# Fitting a nanobody to a DUF6970 domain

The surface covered by the binder in this example combines a charged helical face, strands bearing both polar and nonpolar side chains, and loops containing glycine and phenylalanine. It belongs to a DUF6970 domain-containing protein from Bacteroidota, and the binder was a nanobody of 120 residues.

Target sequence: MLKFAQLLIVFTALASCKTQQYAVKVPDCIDDEIRRIQAEAPAKPPLEVWQWKVGEEVFYYITAPCCDQFTTLMNSNCERVCAPDGGFTGQGDGNCPPGIDQAEKTLVWKDER

Starting nanobody: QVQLVESGGGLVQPGGSLRLSCAASGFNLSSGAMSWVRQAPGEGFEWVSSIFPNGKVVDGDSAKGRFTTSRDDAKNTLYLQMSNLQPEDTGVYYCATDDPGRPYFSLDSWGQGTQVTVSS

This is the structural model for those sequences.
């Protein structure tokens, strides 16, 4: 329910020494970037961060900031791997790892401001 | 401070050519991805092209076959060579860049834009 979600957000915000609570565990560098985004004006459209799993490989996906531009897939060290979507055809940059189309996708964070 | 200044826009007839420039200061434009984005009157933004640090260029639908994106690292300047311009290409053209500290396409900094008008 919305009230429980709001309470969770307040709890994590008040505990500045703790990582923010997400549906899945994320690397510190992902949490750091989400906190950085939260400190800035909301993007249009709102940004979303997702975890994408392919077998035992774990990636992090963030939506594009504008238009039809490339989205970004990152590894667990927050290194850019590829663009899964966007660009001219909407098909990304063609450089994503094998099996990424079959990834198990879990929402990490969505900017709801 | 990151600054981007576009220039080279103007009024041209259909079929004409223009070369847009985007002068960057406060950072090396080769350290991150650079993009051209445009906005036609009464419309939203349309991605035109991007150039990556390694020099790879990826074009949007509007750029394919007519526009060429390039970069001069010594002058810290991004270029858009437009040819065979049509009235549908009319709009404000912006250059934008990612924050070099971010591992994704963020488009954190934008120039003020340069007007391109294609009219018979």
């Amino acid at each position: 329910m919305l009230k429980f979600a709001q309470l969770l957000i307040v709890f994590t915000a008040l505990a500045s020494c703790k990582t923010q609570q997400y549906a899945v565990k994320v690397p510190d560098c992902i949490d750091d970037e989400i906190r950085r985004i939260q400190a800035e004006a909301p993007a249009k459209p709102p940004l979303e961060v997702w975890q994408w799993k392919v077998g035992e490989e774990v990636f992090y996906y963030i939506t594009a900031p504008c238009c039809d531009q490339f989205t970004t897939l990152m590894n667990s060290n927050c290194e850019r791997v590829c663009a899964p979507d966007g660009g001219f055809t909407g098909q990304g940059d063609g450089n994503c790892p094998p099996g990424i189309d079959q990834a198990e996708k879990t929402l990490v964070w969505k900017d709801e401001r | 401070q990151v600054q981007l200044v576009e220039s080279g826009g103007g009024l041209v007839q259909p079929g004409g050519s223009l070369r847009l420039s985007c002068a960057a200061s406060g950072f090396n434009l080769s350290s991150g991805a650079m993009s051209w984005v445009r906005q036609a009157p009464g419309e939203g933004f349309e991605w035109v092209s991007s150039i990556f640090p390694n020099g790879k260029v990826v074009d949007g639908d509007s750029a394919k076959g007519r526009f060429t994106t390039s970069r001069d690292d010594a002058k810290n300047t991004l270029y858009l060579q437009m040819s065979n311009l049509q009235p549908e290409d009319t709009g404000v053209y912006y250059c934008a860049t990612d924050d070099p500290g971010r591992p994704y396409f963020s488009l954190d900094s934008w120039g003020q834009g340069t007007q391109v008008t294609v009219s018979s």

All structures and outcomes came from computation, not from experiment. Each round tested a mutation against the parent sequence, the best design up to that point. Residues are numbered sequentially along each chain rather than by an antibody scheme, and CDR1 to CDR3 are the nanobody's variable loops.

## Round 1: F105V

Binder Phe105, in CDR3, was replaced by the smaller valine. The starting design had no reliable placement on the target, so its contacts were unknown. Predicted binding worsened. The variant could not be placed either, leaving no structural explanation.

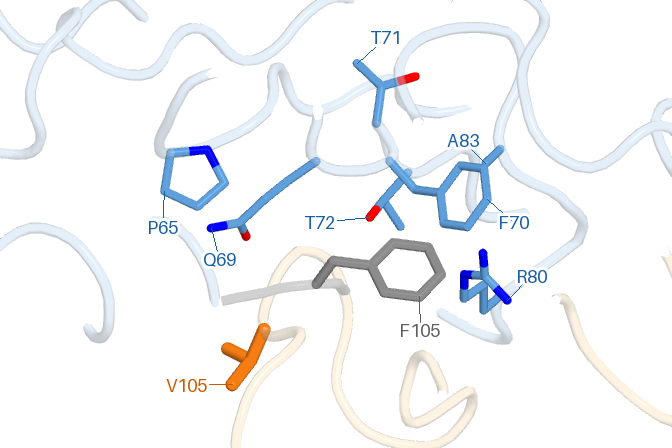
The F105V site, with the old side chain in gray, the new one in orange, and target residues including Phe70, Thr72 and Arg80 in blue. In every panel, a dashed line is a polar contact in that particular model; the description keeps to bonds found in a majority of the models.

## Round 2: D99E

Binder Asp99, also in CDR3 and without known partners, became glutamate, which carries the same charge on a longer side chain. Relative to the parent sequence, D99E was predicted to disfavor complex formation. The binding geometry remained uncertain.

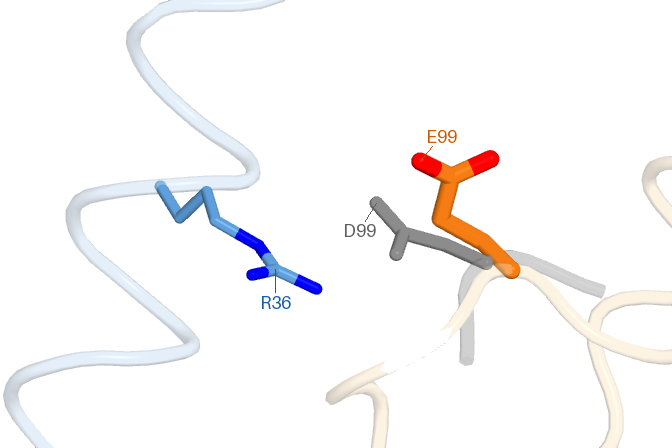
The D99E mutation with target Arg36.

## Round 3: R102Q

Neutral glutamine replaced Arg102, another CDR3 residue whose contacts were undefined. In the model, R102Q likely hindered complex formation. Without a dependable structure, the loss could not be traced to any interaction.

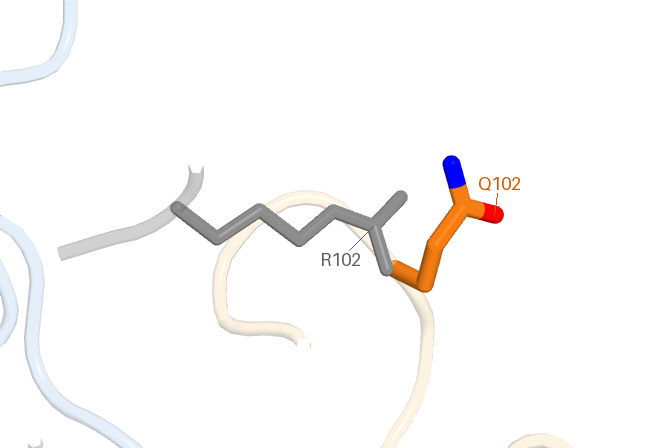
The R102Q site, with the old binder laid onto the new pose and no target residue near enough to draw.

## Round 4: L107I

CDR3 Leu107, likewise without assigned contacts, became its beta-branched isomer, isoleucine. The mutation weakened predicted binding. The nanobody still had no settled position, and the starting design remained the parent sequence.

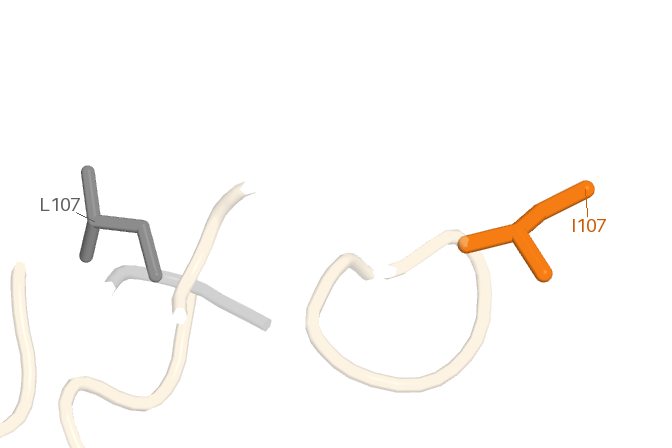
The L107I site, with the old binder superposed on the new pose and no target residue within drawing range.

## Round 5: A33L

In CDR1, Ala33, which had no established partners, was enlarged to leucine. The variant was predicted to associate far more readily and became the parent sequence.

The complex could now be modelled with confidence, although Leu33 only grazed target Gln69 and Phe70. Such light contact does not explain so large a gain. Leucine may instead have supported the neighboring binder loops in a shape that suited the target.

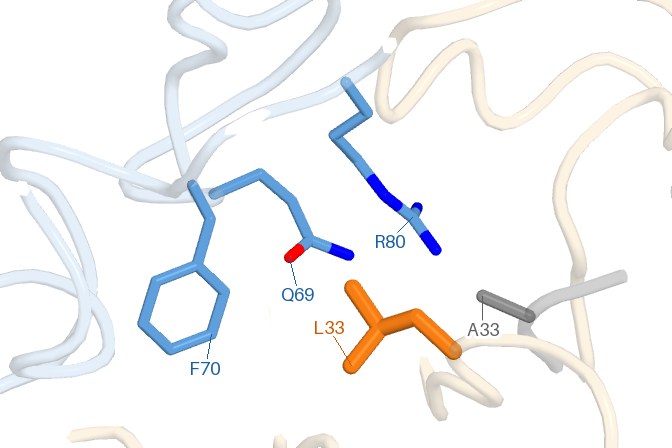
The A33L mutation with target Gln69, Phe70 and Arg80.

## Round 6: S106Y

Ser106 in CDR3, which just brushed target Pro65, became tyrosine. This appeared to hurt predicted binding severely. The nanobody lost its defined placement, suggesting that the position could not accommodate a bulky ring.

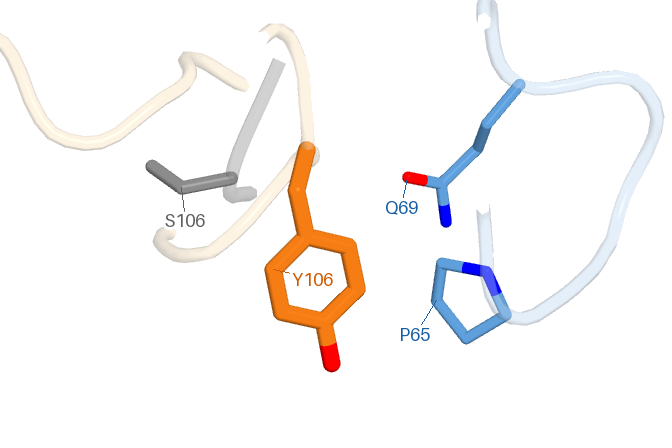
The S106Y mutation with target Pro65 and Gln69.

## Round 7: F105W

Binder Phe105 now lay against target Phe70, Thr72, Arg80 and Ala83, and its backbone formed a hydrogen bond to Thr72. It was mutated to tryptophan. Predicted binding improved, and F105W was carried forward with A33L.

Trp105 retained these interactions except the packing on Ala83. Elsewhere, binder Ser50 met target Phe70, binder Lys56 met target Asp93, and binder Asp59 formed a main-chain hydrogen bond with target Phe88. Hydrogen bonds to target Gln69 were lost, as was the contact of binder Trp47 with Phe88. A broad aromatic ring probably filled this site better, consistent with the poorer result for valine.

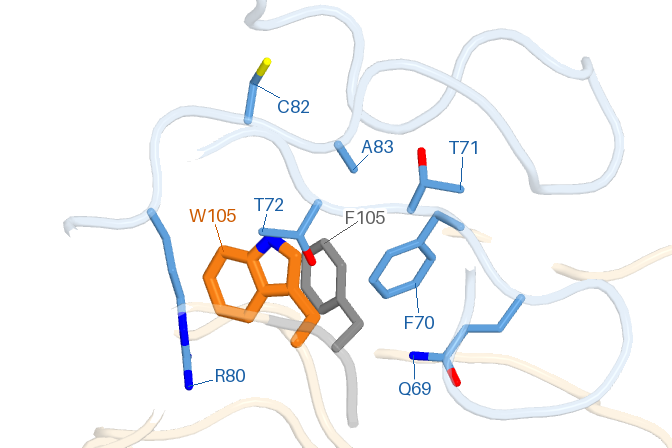
The F105W mutation among target residues including Phe70, Thr72, Arg80 and Cys82.

## Round 8: S106I

Binder Ser106, still in marginal contact with target Pro65, was changed to isoleucine. Compared with the parent sequence, S106I was computed to disfavor complex formation strongly.

Ile106 did pack against Pro65, but backbone hydrogen bonds from binder Asp59 and Asp99 to target Phe88 and Arg80, respectively, disappeared as other contacts shifted. As with tyrosine, added bulk seems to have disturbed the wider interface.

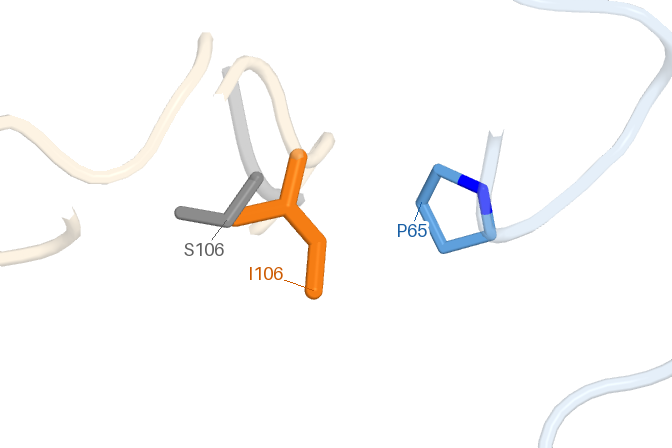
The S106I mutation beside target Pro65.

## Round 9: L33V

Binder Leu33, which in this parent rested on target Phe70, was shortened to valine. By the prediction, L33V likely impaired complex formation to a large degree. No reliable arrangement remained, perhaps because valine, like alanine, lacked the reach of leucine.

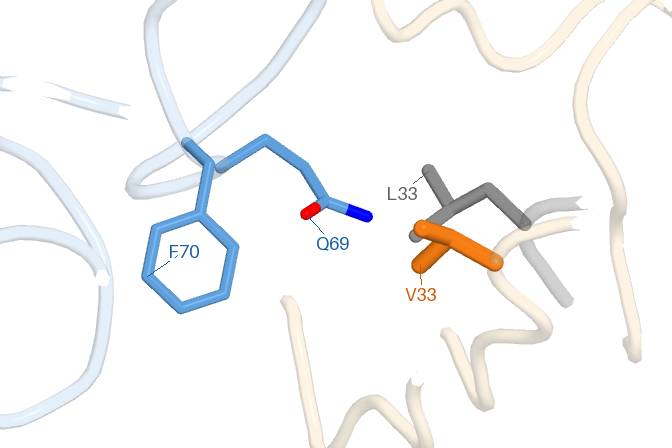
The L33V mutation with target Gln69 and Phe70.

## Round 10: Y104N

Tyr104 in CDR3 contacted target Glu33, Ile62, Pro65 and Thr72, with a backbone hydrogen bond to Arg80. Replacing it with asparagine greatly weakened predicted binding.

Asn104 kept the Thr72 and Arg80 interactions and formed a hydrogen bond to Glu33, but no longer reached Ile62 or Pro65. The backbone bonds of binder Asp59 and Asp99 were also lost. The new polar contact apparently could not replace the packing of a long side chain.

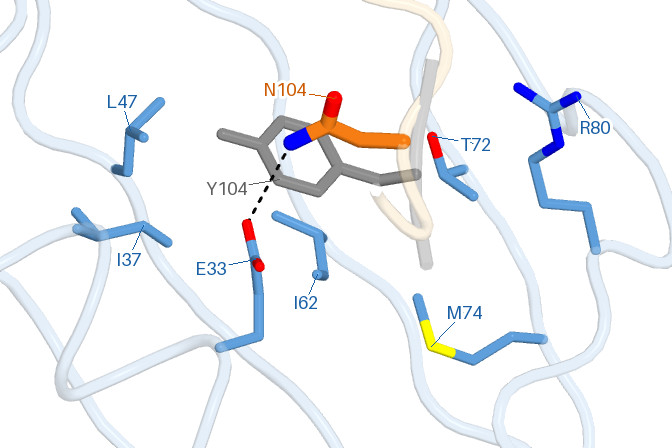
The Y104N mutation among target residues including Glu33, Ile62, Thr72 and Arg80.

## Round 11: Y104R

The same Tyr104, lying across target Glu33, Ile62, Pro65 and Thr72, was next changed to arginine. This variant was expected to associate more readily, and Y104R joined the parent sequence.

Arg104 gave up Pro65 but preserved the other packing and the backbone bond to target Arg80, and it added a salt bridge with Glu33. Arginine plausibly succeeded by supplying both the length that asparagine lacked and a complementary charge. Among other shifts, binder Ser31, Trp47 and Phe52 gained contacts with target Arg80, Phe88 and Ala83, respectively, while binder Leu33 eased away from target Phe70.

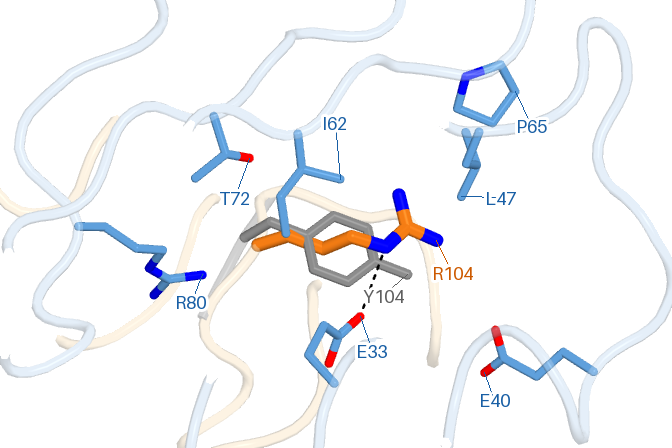
The Y104R mutation among target residues including Glu33, Ile62, Pro65 and Thr72.

## Round 12: R102P

Binder Arg102 formed salt bridges with target Glu33 and Glu40 and a backbone hydrogen bond to Arg80. It also lay against Glu33 and the like-charged target Arg36. Its mutation to proline appeared to hurt modelled binding.

Pro102 kept only the packing on Arg36, and binder Asp99 lost its salt bridge to that residue. Although binder Arg104 picked up Glu40, the lost bonds probably outweighed any relief of repulsion. Glutamine had earlier removed the same charge and also fared worse.

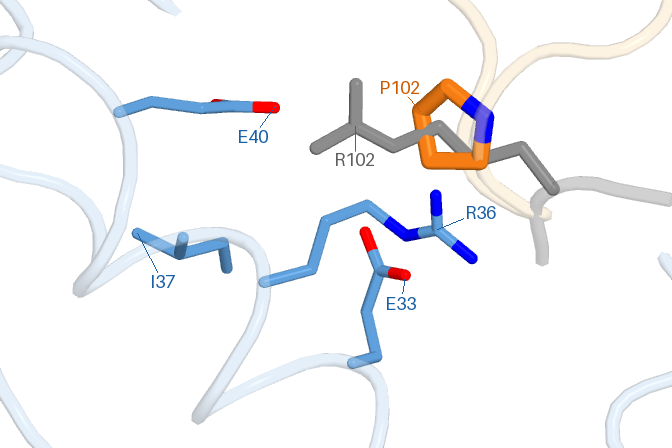
The R102P mutation with target Glu33, Arg36, Ile37 and Glu40.

## Round 13: L33R

Binder Leu33, now only skimming target Phe70, became arginine. Predicted binding worsened sharply, and the complex could no longer be modelled reliably. A long, charged side chain may have been incompatible with the packing that leucine supported.

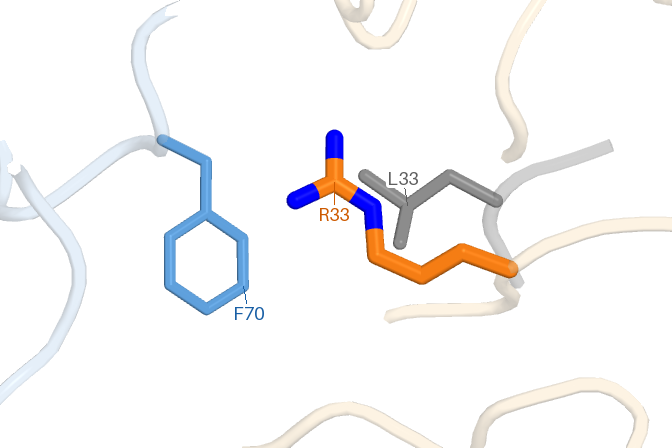
The L33R mutation beside target Phe70.

## Round 14: F52L

Phe52 in CDR2, which packed against target Phe70, Ala83 and Asp93, was replaced by leucine. Relative to the parent sequence, F52L was predicted to make complex formation far less favorable.

Leu52 reached only Asp93, and binder Arg104 lost its packing on target Glu33 and Thr72. The flat ring was probably needed to span this patch and keep CDR3 seated.

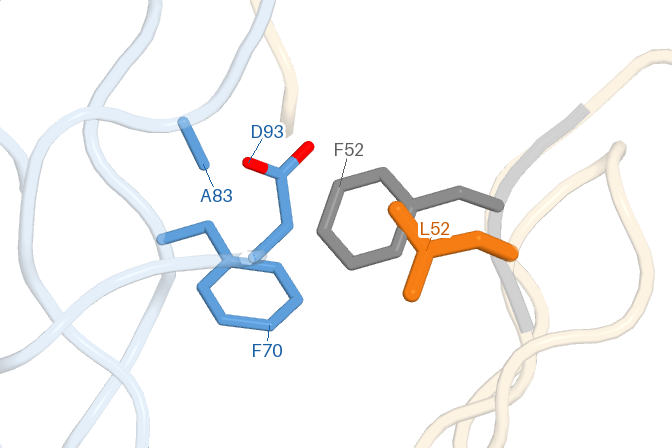
The F52L mutation with target Phe70, Ala83 and Asp93.

## Round 15: F52Y

Binder Phe52, with the same target partners, was changed to tyrosine, adding a hydroxyl group. In the model, F52Y likely disfavored complex formation by a wide margin. The nanobody's position became uncertain, so no new contacts could be assigned. The hydroxyl may have lacked either room or a hydrogen-bonding partner.

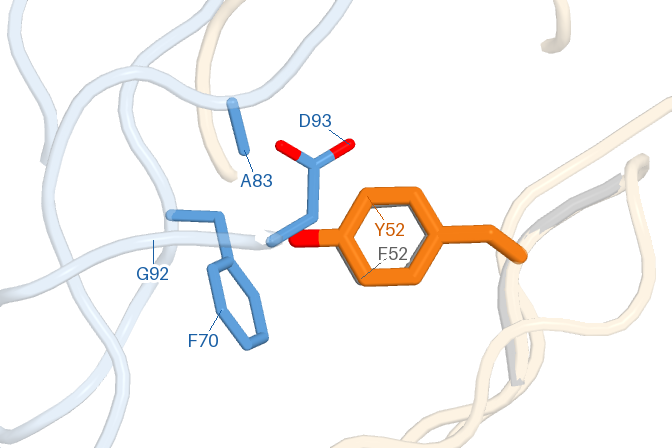
The F52Y variant laid onto the earlier design's pose, with target Phe70, Ala83, Gly92 and Asp93.

## Round 16: L33Q

Binder Leu33, in light contact with target Phe70, became glutamine, which is similar in size but polar. The mutation greatly weakened predicted binding and left no dependable structure. Together with the other variants here, this suggested that both the shape and the nonpolar character of leucine mattered.

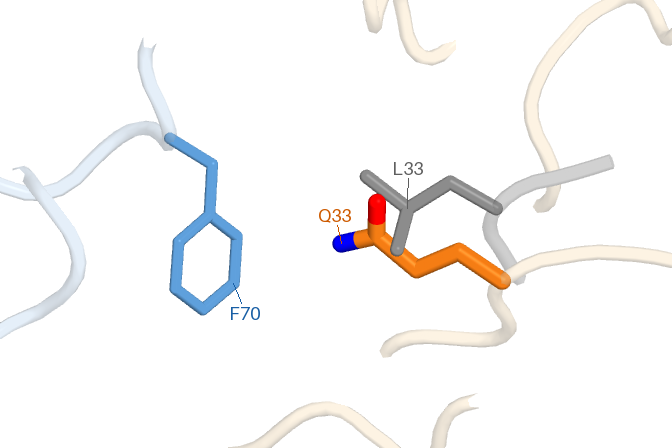
The L33Q mutation beside target Phe70.

## The design carrying A33L, Y104R and F105W

The best design was the one obtained in round 11. It was predicted to bind far better than the starting nanobody, and its interface was modelled with confidence.

Final nanobody: QVQLVESGGGLVQPGGSLRLSCAASGFNLSSGLMSWVRQAPGEGFEWVSSIFPNGKVVDGDSAKGRFTTSRDDAKNTLYLQMSNLQPEDTGVYYCATDDPGRPRWSLDSWGQGTQVTVSS

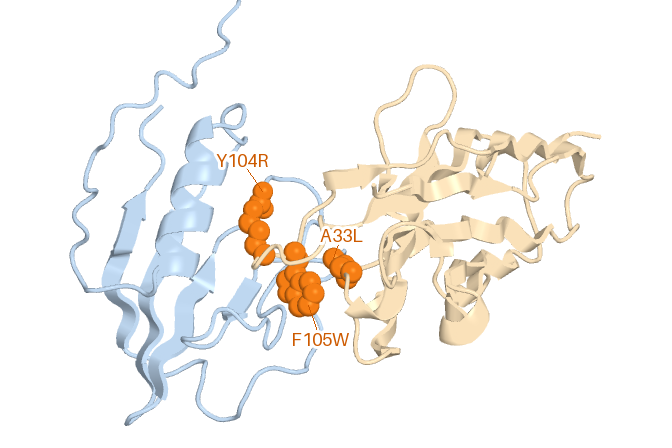
The whole final complex, with the target in pale blue, the binder in pale orange, and the side chains changed by A33L, Y104R and F105W as orange spheres.

## What this target wants from a binder

The predictions favor a CDR3 that matches the charges on the target's helical face. Arginines at binder positions 102 and 104 paired with target Glu33, and the former also reached Glu40. Binder Asp99 and Asp108 paired with target Arg36, and binder Asp98 with target Arg80, which also formed hydrogen bonds to the binder backbone at positions 31, 102 and 104.

Around target Phe70, the predictions favor aromatic packing: phenylalanine at binder position 52 and tryptophan at 105, accompanied by framework Trp47. In the final model, Trp105 also formed a hydrogen bond to the backbone of target Cys82. Among the residues tried, leucine was strongly preferred at binder position 33 and the small serine at 106, although neither made much direct contact.

The changes to avoid in the binder, on these predictions, are smaller or polar residues at 33, leucine or tyrosine at 52, loss of the positive charge at 102, short side chains at 104 or 105, and added bulk at 106.